The starting design was a nanobody (VHH) of 118 residues, modelled against a helix-turn-helix protein from Sphingobacteriaceae. Every structure and outcome described here came from computation, and no binding was measured.

Target sequence: MEDLLNVKTKNVAGNIRKIREYRDYTQDYLAAKLKISQNAYSKIELGYSKLTVDRLFQIAAILEVQVTHFLTMNHNDLIKIIAEDENRQAKAV

Starting nanobody: QVQLVETGGGLVQPGGSLKLSCAASGSKYIPNLMGWYRQAPGKQRELVATMNSYGQFISEDSVKGRFTISRDNAKNTVYLQMNSLKPEDTAVYYCNAVLSRGGMREYWGQGTQVTVSS

Predicted complex (target, then binder):
């Protein structure tokens, strides 16, 4: 049986990558906002480096994802919620 | 086309306050991120603070506790309240907006000068 914490950590890293790609942001863009190198950012998305809580909240702010959804949902369901939120946030004409 | 118009810059004494405003026009959607960068002479442009449409934000360590970012999504406007200003805060402050729908687009204002000097 695989360690639950390892599974959740890799799922969060994968969610980060998929949501960044959905928003069409580059890794360089994320790295610049976080003031780290692109190589250091790439390791976050691959699950090779540990995330601090502060870093996770910073990434969630950039990607416009609620941290609770980010930690608990798979990326397909998360993208559906983001798309629904975008529809609700469209400006009235 | 999205246009960004900054206001609120100027000359102020050390310890003083300014409030920057930036209104976005021409966008069908609320920008994903709106925020402020600054560039001092001879230095690279750096992020000061940015806020998403939910009110989550990031700010630079050097301005934490002194600068407060806020947004009014109904007006497509971002603000930067700058308190306890220091000479090191002297820079051109640029409004920035990011939209991700239909491909990432990034927009910049013309900049507003902030000068902190005795």
């Amino acid at each position: 049986m695989e360690d639950l914490l390892n599974v959740k950590t890799k799922n969060v890293a994968g969610n980060i990558r998929k949501i960044r790609e959905y928003r069409d942001y580059t890794q360089d863009y994320l790295a610049a906002k976080l003031k780290i190198s692109q190589n250091a950012y790439s390791k976050i998305e691959l699950g090779y480096s540990k995330l601090t809580v502060d870093r996770l909240f910073q990434i969630a702010a950039i990607l416009e994802v609620q941290v609770t959804h980010f930690l608990t949902m798979n990326h397909n369901d998360l993208i559906k919620i983001i798309a629904e939120d975008e529809n609700r946030q469209a400006k009235a004409v | 086309q999205v246009q960004l118009v900054e206001t609120g810059g100027g000359l102020v004494q050390p310890g003083g306050s300014l409030k920057l405003s930036c209104a976005a026009s021409g966008s069908k959607y609320i920008p994903n991120l709106m925020g402020w960068y600054r560039q001092a002479p001879g230095k690279q442009r750096e992020l000061v603070a940015t806020m998403n449409s939910y009110g989550q934000f990031i700010s630079e360590d050097s301005v934490k506790g002194r600068f407060t970012i806020s947004r009014d999504n109904a007006k497509n406007t971002v603000y930067l309240q700058m308190n306890s200003l220091k000479p090191e805060d002297t820079a051109v402050y640029y409004c920035n907006a990011v939209l991700s729908r239909g491909g990432m687009r990034e927009y910049w204002g013309q900049g507003t000068q902030v000068t902190v000097s005795s």

Residues are numbered sequentially along each chain, without an antibody numbering scheme. Asn32 in the nanobody's CDR1 and Asn52, Ser53 and Tyr54 in CDR2 gathered around Glu64, in a target loop. Binder Leu33 and Ile58 rested against Ile62 of the adjoining target helix. CDR3 lay across target Arg23, Asp24, Tyr25 and Tyr29, while the framework met target Lys33 and Lys35. Each round altered the baseline, meaning the best design up to that point, and was compared with it.

## Round 1: p.Asn32Ser

Binder Asn32 lay against target Glu64 and hydrogen-bonded to it. Replacing it with serine was expected to hurt. The variant could not be placed reliably on the target, perhaps because the shorter side chain no longer reached the carboxylate.

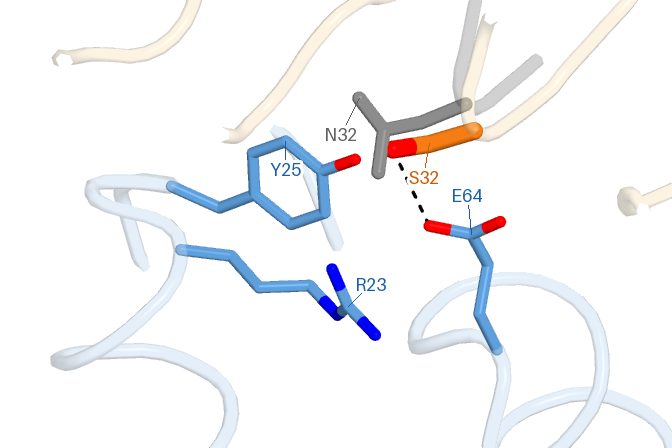
The p.Asn32Ser edit near target Arg23, Tyr25 and Glu64, with the old side chain gray, the new one orange and target residues blue. Dashes in these pictures mark polar contacts in a single prediction; the discussion ignores those that don't recur across predictions.

## Round 2: p.Asn52Gln

In CDR2, Asn52 hydrogen-bonded to the backbone of target Ala61 and touched Glu64. Glutamine was predicted to be strongly deleterious, and the binding geometry became uncertain. The amide was preserved, but an extra methylene probably displaced it from a backbone partner with little freedom to follow.

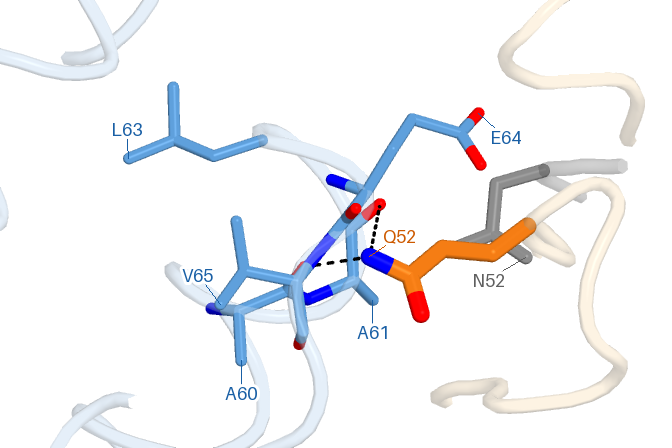
The p.Asn52Gln edit beside target Ala61, Leu63 and Glu64.

## Round 3: p.Asn32Thr/p.Val98Phe/p.Met104Trp

Besides Asn32, the partner of target Glu64, this round changed two CDR3 residues. Val98 and Met104 both leaned on target Tyr25 and Tyr29, and Met104 also touched Asp24 and formed a backbone hydrogen bond to it. The combination was far inferior by the score, with no dependable pose. Crowding by two aromatic rings and loss of the amide were both plausible causes.

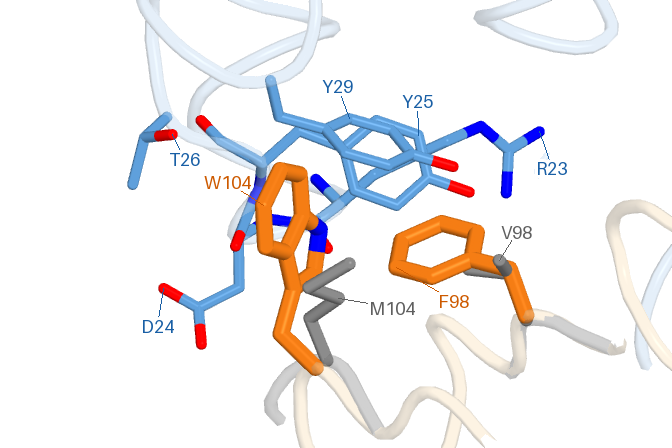
The p.Val98Phe and p.Met104Trp edits, overlaid on the earlier pose near target Asp24, Tyr25 and Tyr29.

## Round 4: p.Ser27Asp/p.Tyr54Arg/p.Gln56Val

Binder Ser27 had no lasting contact. Tyr54 lay against target Glu64 and hydrogen-bonded to Asp85, and Gln56 touched target Ala61. Together the edits were expected to hurt badly, and no clear arrangement of the complex emerged. Arginine might have seemed suited to two acidic neighbours, but it lacked the tyrosine's flat ring. Its effect could not be separated from the other two.

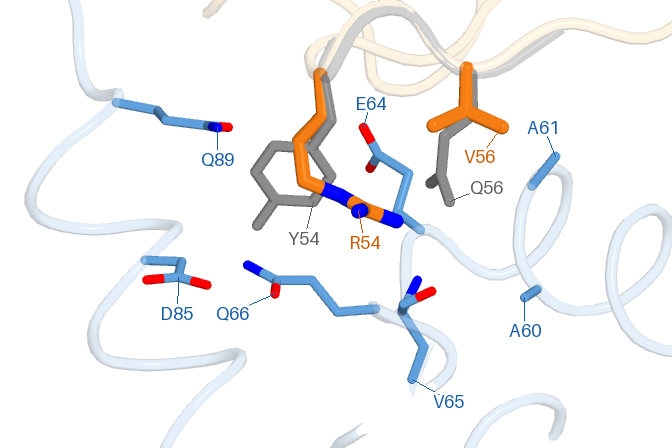
The p.Tyr54Arg and p.Gln56Val edits, overlaid on the earlier pose near target Ala61, Glu64 and Asp85.

## Round 5: p.Tyr29Leu/p.Ile30Val/p.Gly103Leu

Binder Tyr29 rested on target Ala90, while Ile30 and Gly103 only grazed target Gln89 and Asp24, respectively. The set was predicted to be neutral and was not kept. Each new residue reproduced its predecessor's contact, although binder Val98 lost touch with target Tyr29. These peripheral positions appeared to tolerate aliphatic replacements.

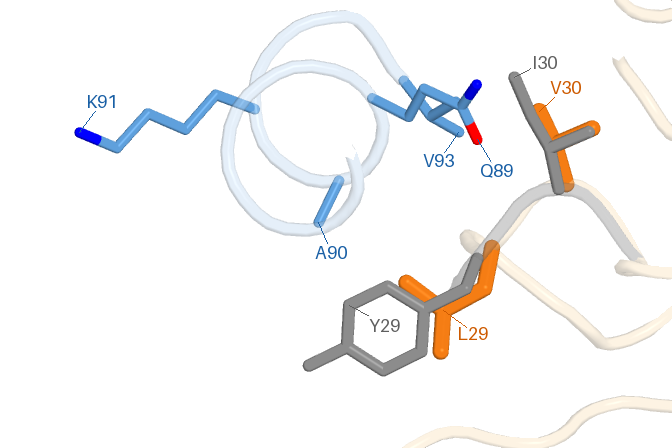
The p.Tyr29Leu and p.Ile30Val edits beside target Gln89, Ala90 and Val93.

## Round 6: p.Tyr29Glu/p.Asn52Val/p.Ser100Asn

The original binder residues met three separate patches: Tyr29 at target Ala90, Asn52 at Ala61 and Glu64, and Ser100 at Arg23 and Tyr25. By the score, the variant was far inferior. Its placement was unresolved. Valine could not supply the side-chain hydrogen bond of Asn52, a reasonable suspect after round 2, though either other edit may have contributed.

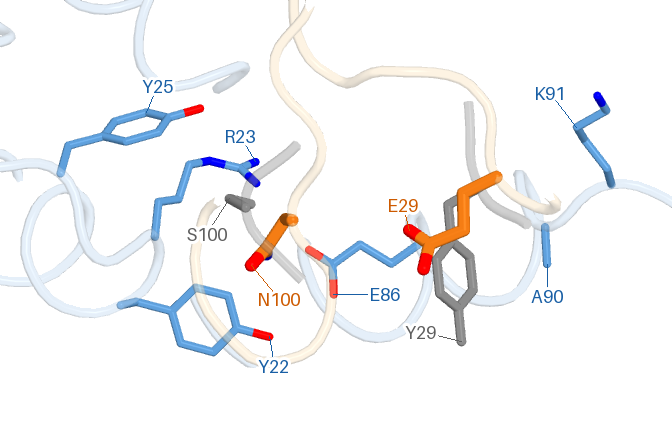
The p.Tyr29Glu and p.Ser100Asn edits, overlaid on the earlier pose near target Arg23, Tyr25 and Ala90.

## Round 7: p.Asn96Asp

Asn96, at the base of CDR3, made only glancing contact with target Lys33. Aspartate was expected to make little difference, so the baseline stood. Both Asp96 and binder Glu106 now formed salt bridges with that lysine. The cost of stripping water from the charged groups may have cancelled their attraction.

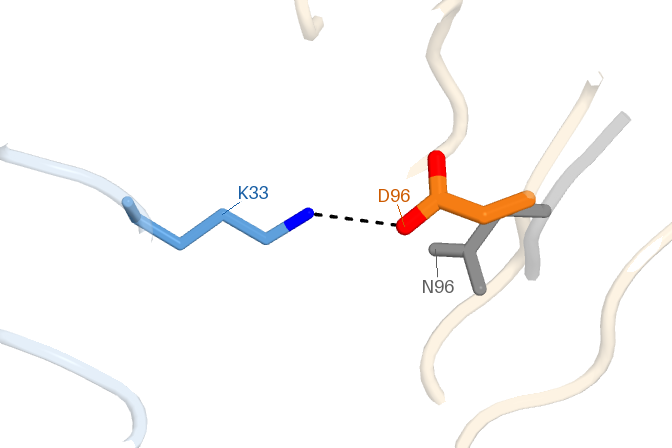
The p.Asn96Asp edit facing target Lys33.

## Round 8: p.Asn96Gln

The same asparagine, at the fringe of target Lys33, was lengthened to glutamine. This edit was predicted to be neutral and was set aside. Gln96 hydrogen-bonded to the lysine, while binder Ser53 lost its bond to target Gln89. An additional polar contact here apparently brought no net benefit.

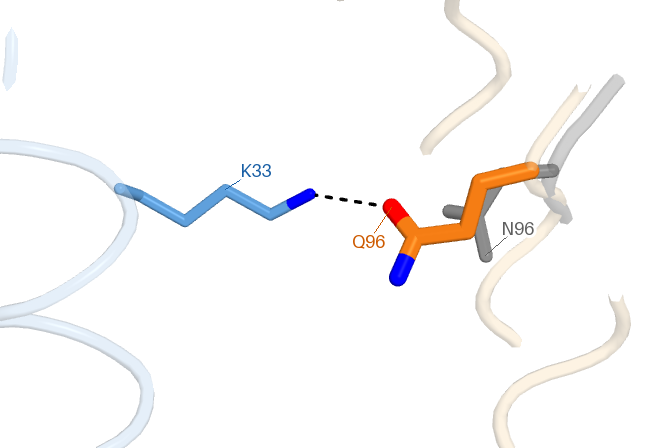
The p.Asn96Gln edit facing target Lys33.

## Round 9: p.Lys28Arg

Lys28 in CDR1 had no persistent partner on the target. The arginine variant was about level by the score and was not adopted. Arg28 merely brushed target Val93, whose nonpolar side chain offered nothing for a guanidinium group to pair with.

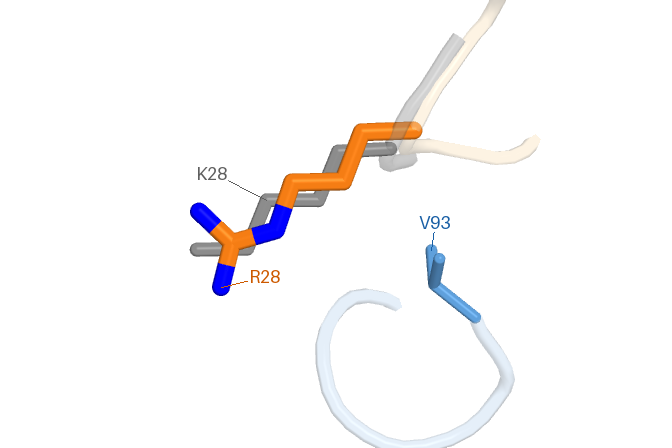
The p.Lys28Arg edit near target Val93.

## Round 10: p.Thr50Ser

Thr50 in CDR2 made no consistent contact with the target. Removing its methyl group was expected to help, and the variant became the baseline. Ser50 lightly touched target Lys33, and binder Lys28 settled against target Val93. The smaller residue may have eased the fit, but these modest changes did not clearly explain the gain.

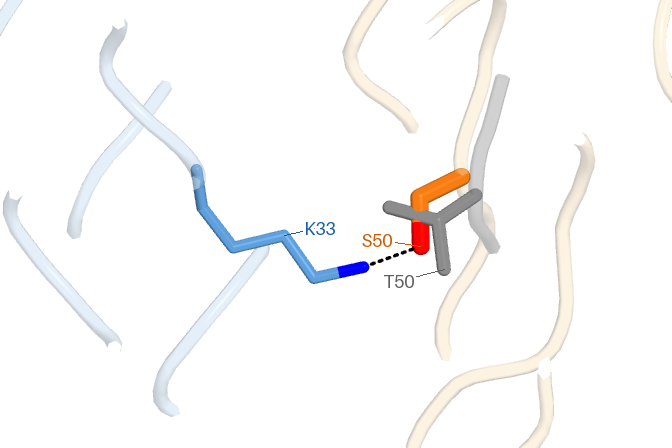
The p.Thr50Ser edit near target Lys33.

## Round 11: p.Leu33Phe

Binder Leu33 made a hydrophobic contact with target Ile62. Phenylalanine was predicted to be highly deleterious. The ring touched both Ile62 and target Lys33, but binder Tyr37 lost its hydrogen bond to that lysine, Ile58 left target Gln58, and Lys28 left target Val93. The bulkier residue seemed to gain its contact by dislodging others.

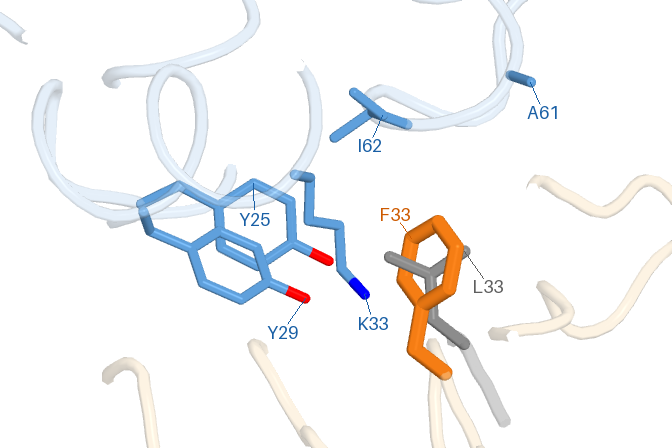
The p.Leu33Phe edit among target Tyr29, Lys33 and Ile62.

## Round 12: p.Asn32Ala/p.Ser50Thr/p.Val98Pro

This round replaced binder Asn32, bonded to target Glu64, and Val98, nestled against target Tyr25 and Tyr29. It also restored threonine in place of Ser50, which skimmed target Lys33. The result was inferior by the score.

Ala32 and Pro98 kept only faint contacts, and Thr50 had no regular partner. Binder Ser100 came away from target Arg23 and Tyr25, and binder Tyr29 from target Ala90. New contacts from binder Leu33 and Asn96 to target Lys33, and from Glu106 to target Tyr29, evidently did not compensate. The missing hydrogen bond and a proline-constrained CDR3 could both have mattered.

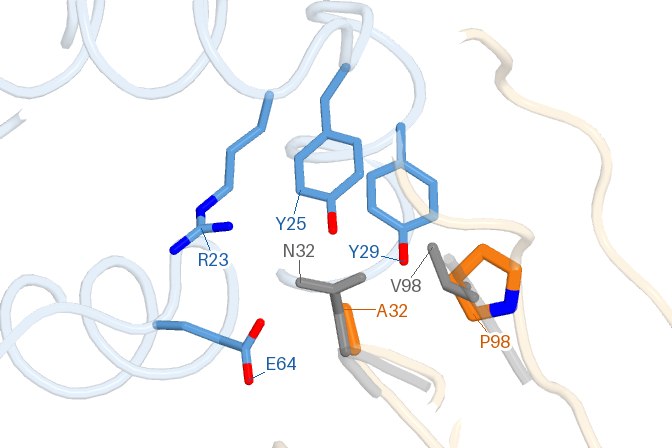
The p.Asn32Ala and p.Val98Pro edits near target Tyr25, Tyr29 and Glu64.

## Round 13: p.Phe57Tyr

Phe57 in CDR2 sat just within reach of target Ala61. Adding a hydroxyl was expected neither to help nor to hurt, and the baseline was retained. Tyr57 stayed equally marginal, suggesting that the hydroxyl found no useful partner. Binder Lys28 lost its contact with target Val93 at no evident cost.

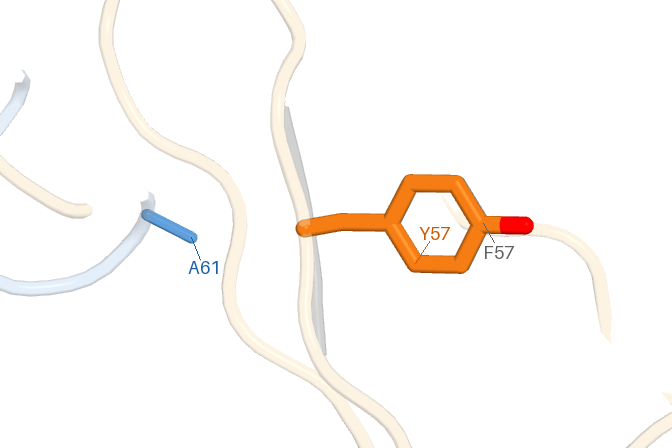
The p.Phe57Tyr edit near target Ala61.

## Round 14: p.Leu33Tyr

Binder Leu33, resting against target Ile62, was next exchanged for tyrosine. This variant was much inferior by the score and could not be positioned with confidence. Taken with phenylalanine, the result suggested too little room for an aromatic ring, with or without a hydroxyl.

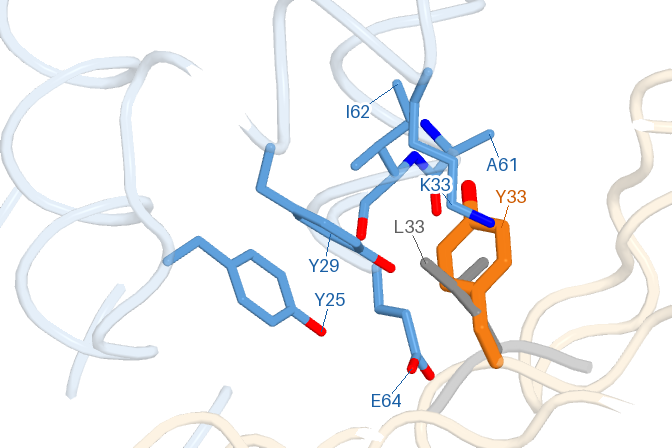
The p.Leu33Tyr edit among target Tyr29, Lys33, Ile62 and Glu64.

## Round 15: p.Ser53Arg

Ser53 in CDR2 hydrogen-bonded to target Glu64 through both backbone and side chain. Arginine was predicted to be strongly beneficial, and it was carried forward.

Arg53 preserved the backbone bond and formed salt bridges with target Glu64 and Glu86. Engaging two carboxylates with one long, positive side chain probably outweighed repulsion from nearby target Arg23. Elsewhere, binder Ile58 gained contact with target Lys33 and Asn96 hydrogen-bonded to it, while Lys28 and Arg101 ceased packing against target Val93 and Glu86, respectively.

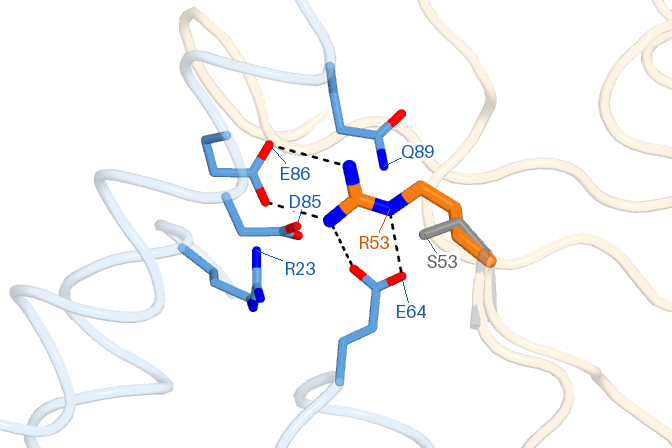
The p.Ser53Arg edit among target Arg23, Glu64 and Glu86.

## Round 16: p.Asn32Asp/p.Tyr54Leu/p.Ile58Leu

Binder Asn32 hydrogen-bonded to target Glu64, Tyr54 touched Glu64 and bonded to Asp85, and Ile58 fitted against target Lys33, Gln58 and Ile62. Changing all three was expected to hurt severely. No trustworthy pose remained. Aspartate would have put a negative charge beside Glu64, and leucine could not replace the tyrosine's hydrogen bond, but no edit was tested alone.

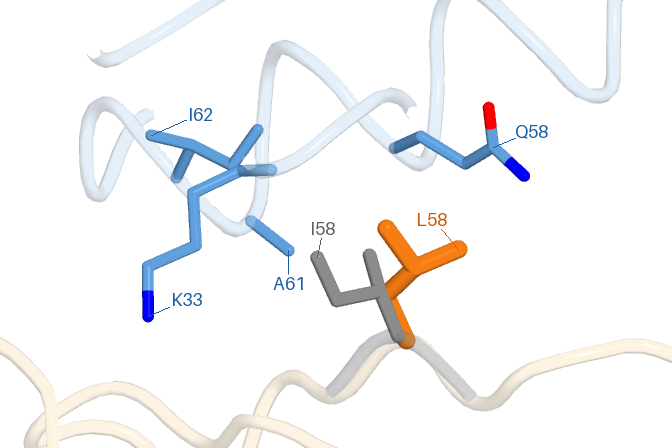
The p.Ile58Leu edit, overlaid on the earlier pose near target Lys33, Gln58 and Ile62.

## Round 17: p.Asn52Phe

Binder Asn52 still bonded to the backbone of target Ala61 and lay against Glu64. The prediction for phenylalanine was strongly deleterious, with the orientation of the nanobody left in doubt. Like the glutamine and valine variants, this one fitted the idea that the site needed a polar group at just the reach of asparagine.

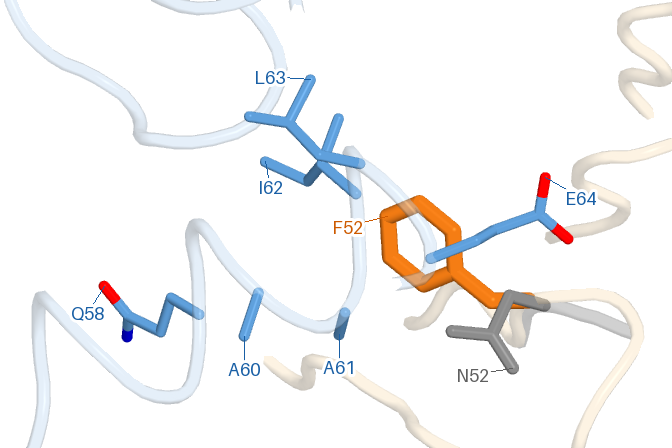
The p.Asn52Phe edit, overlaid on the earlier pose near target Ala61, Ile62 and Glu64.

## Round 18: p.Pro31Phe/p.Val98Ala/p.Gly103Lys

Pro31 in CDR1 had no sustained target contact. In CDR3, Val98 lay against target Tyr25 and Tyr29, and Gly103 grazed target Asp24. The triple variant was superior by the score and replaced the baseline.

Phe31 also lacked a stable partner, while Ala98 and Lys103 only brushed target Tyr29 and Asp24, respectively. Binder Leu33 gained contacts with target Tyr29 and Lys33, and Ser100 hydrogen-bonded to the backbone of target Arg23. Hydrogen bonds from binder Tyr37 to target Lys33 and from Arg101 to the backbone of target Glu86 disappeared. The smaller alanine may have let its neighbours settle closer, but no single edit could be credited.

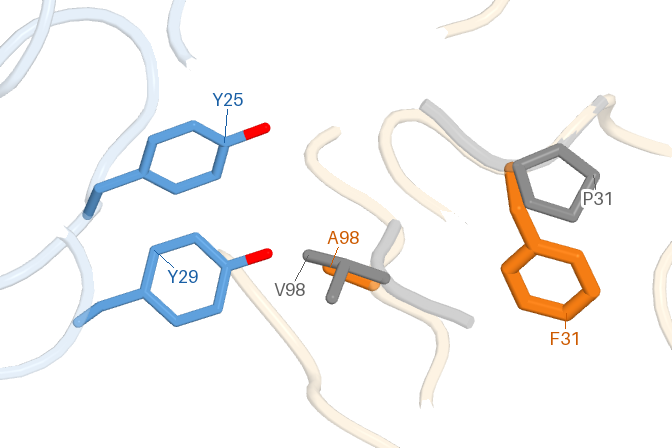
The p.Pro31Phe and p.Val98Ala edits, with target Tyr25 and Tyr29.

## The resulting design

The best design overall came from round 18 and carried p.Pro31Phe/p.Thr50Ser/p.Ser53Arg/p.Val98Ala/p.Gly103Lys. It was far superior to the start by the score, and its interface was predicted with confidence.

Final nanobody: QVQLVETGGGLVQPGGSLKLSCAASGSKYIFNLMGWYRQAPGKQRELVASMNRYGQFISEDSVKGRFTISRDNAKNTVYLQMNSLKPEDTAVYYCNAALSRGKMREYWGQGTQVTVSS

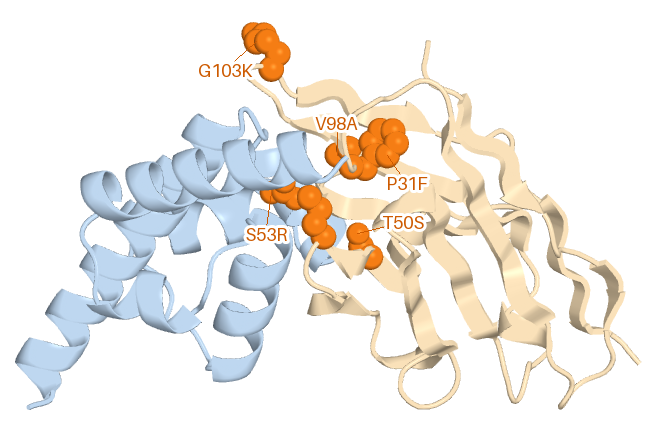
The final complex, with the target pale blue, the binder pale orange and side chains that differ from the start as orange spheres.

## What the predictions favored

The predictions favored a binder built around target Glu64. Arginine at binder position 53, bridging Glu64 and Glu86, gave the largest single gain. It was supported by Asn32, bonded to Glu64, and Asn52, bonded to the backbone of target Ala61. Every variant that replaced either asparagine fared worse. Tyr54, reaching target Asp85, also appeared worth keeping, though it was only changed alongside other residues.

Beside this polar cluster, the models favored aliphatic packing against target Ile62, supplied by binder Leu33 and Ile58, and serine over threonine at position 50. In CDR3, Ser100 and Met104 covered the target surface from Arg23 to Tyr25, with Met104 extending to target Tyr29, and a small residue was acceptable at position 98. Framework Glu46 and Glu60 paired with target Lys35.

The clearest things to avoid were aromatic rings at binder position 33, a longer or nonpolar residue at 52, and loss of the amide at 32. Extra bonds from position 96 to target Lys33, like conservative changes at the rim, offered no predicted advantage.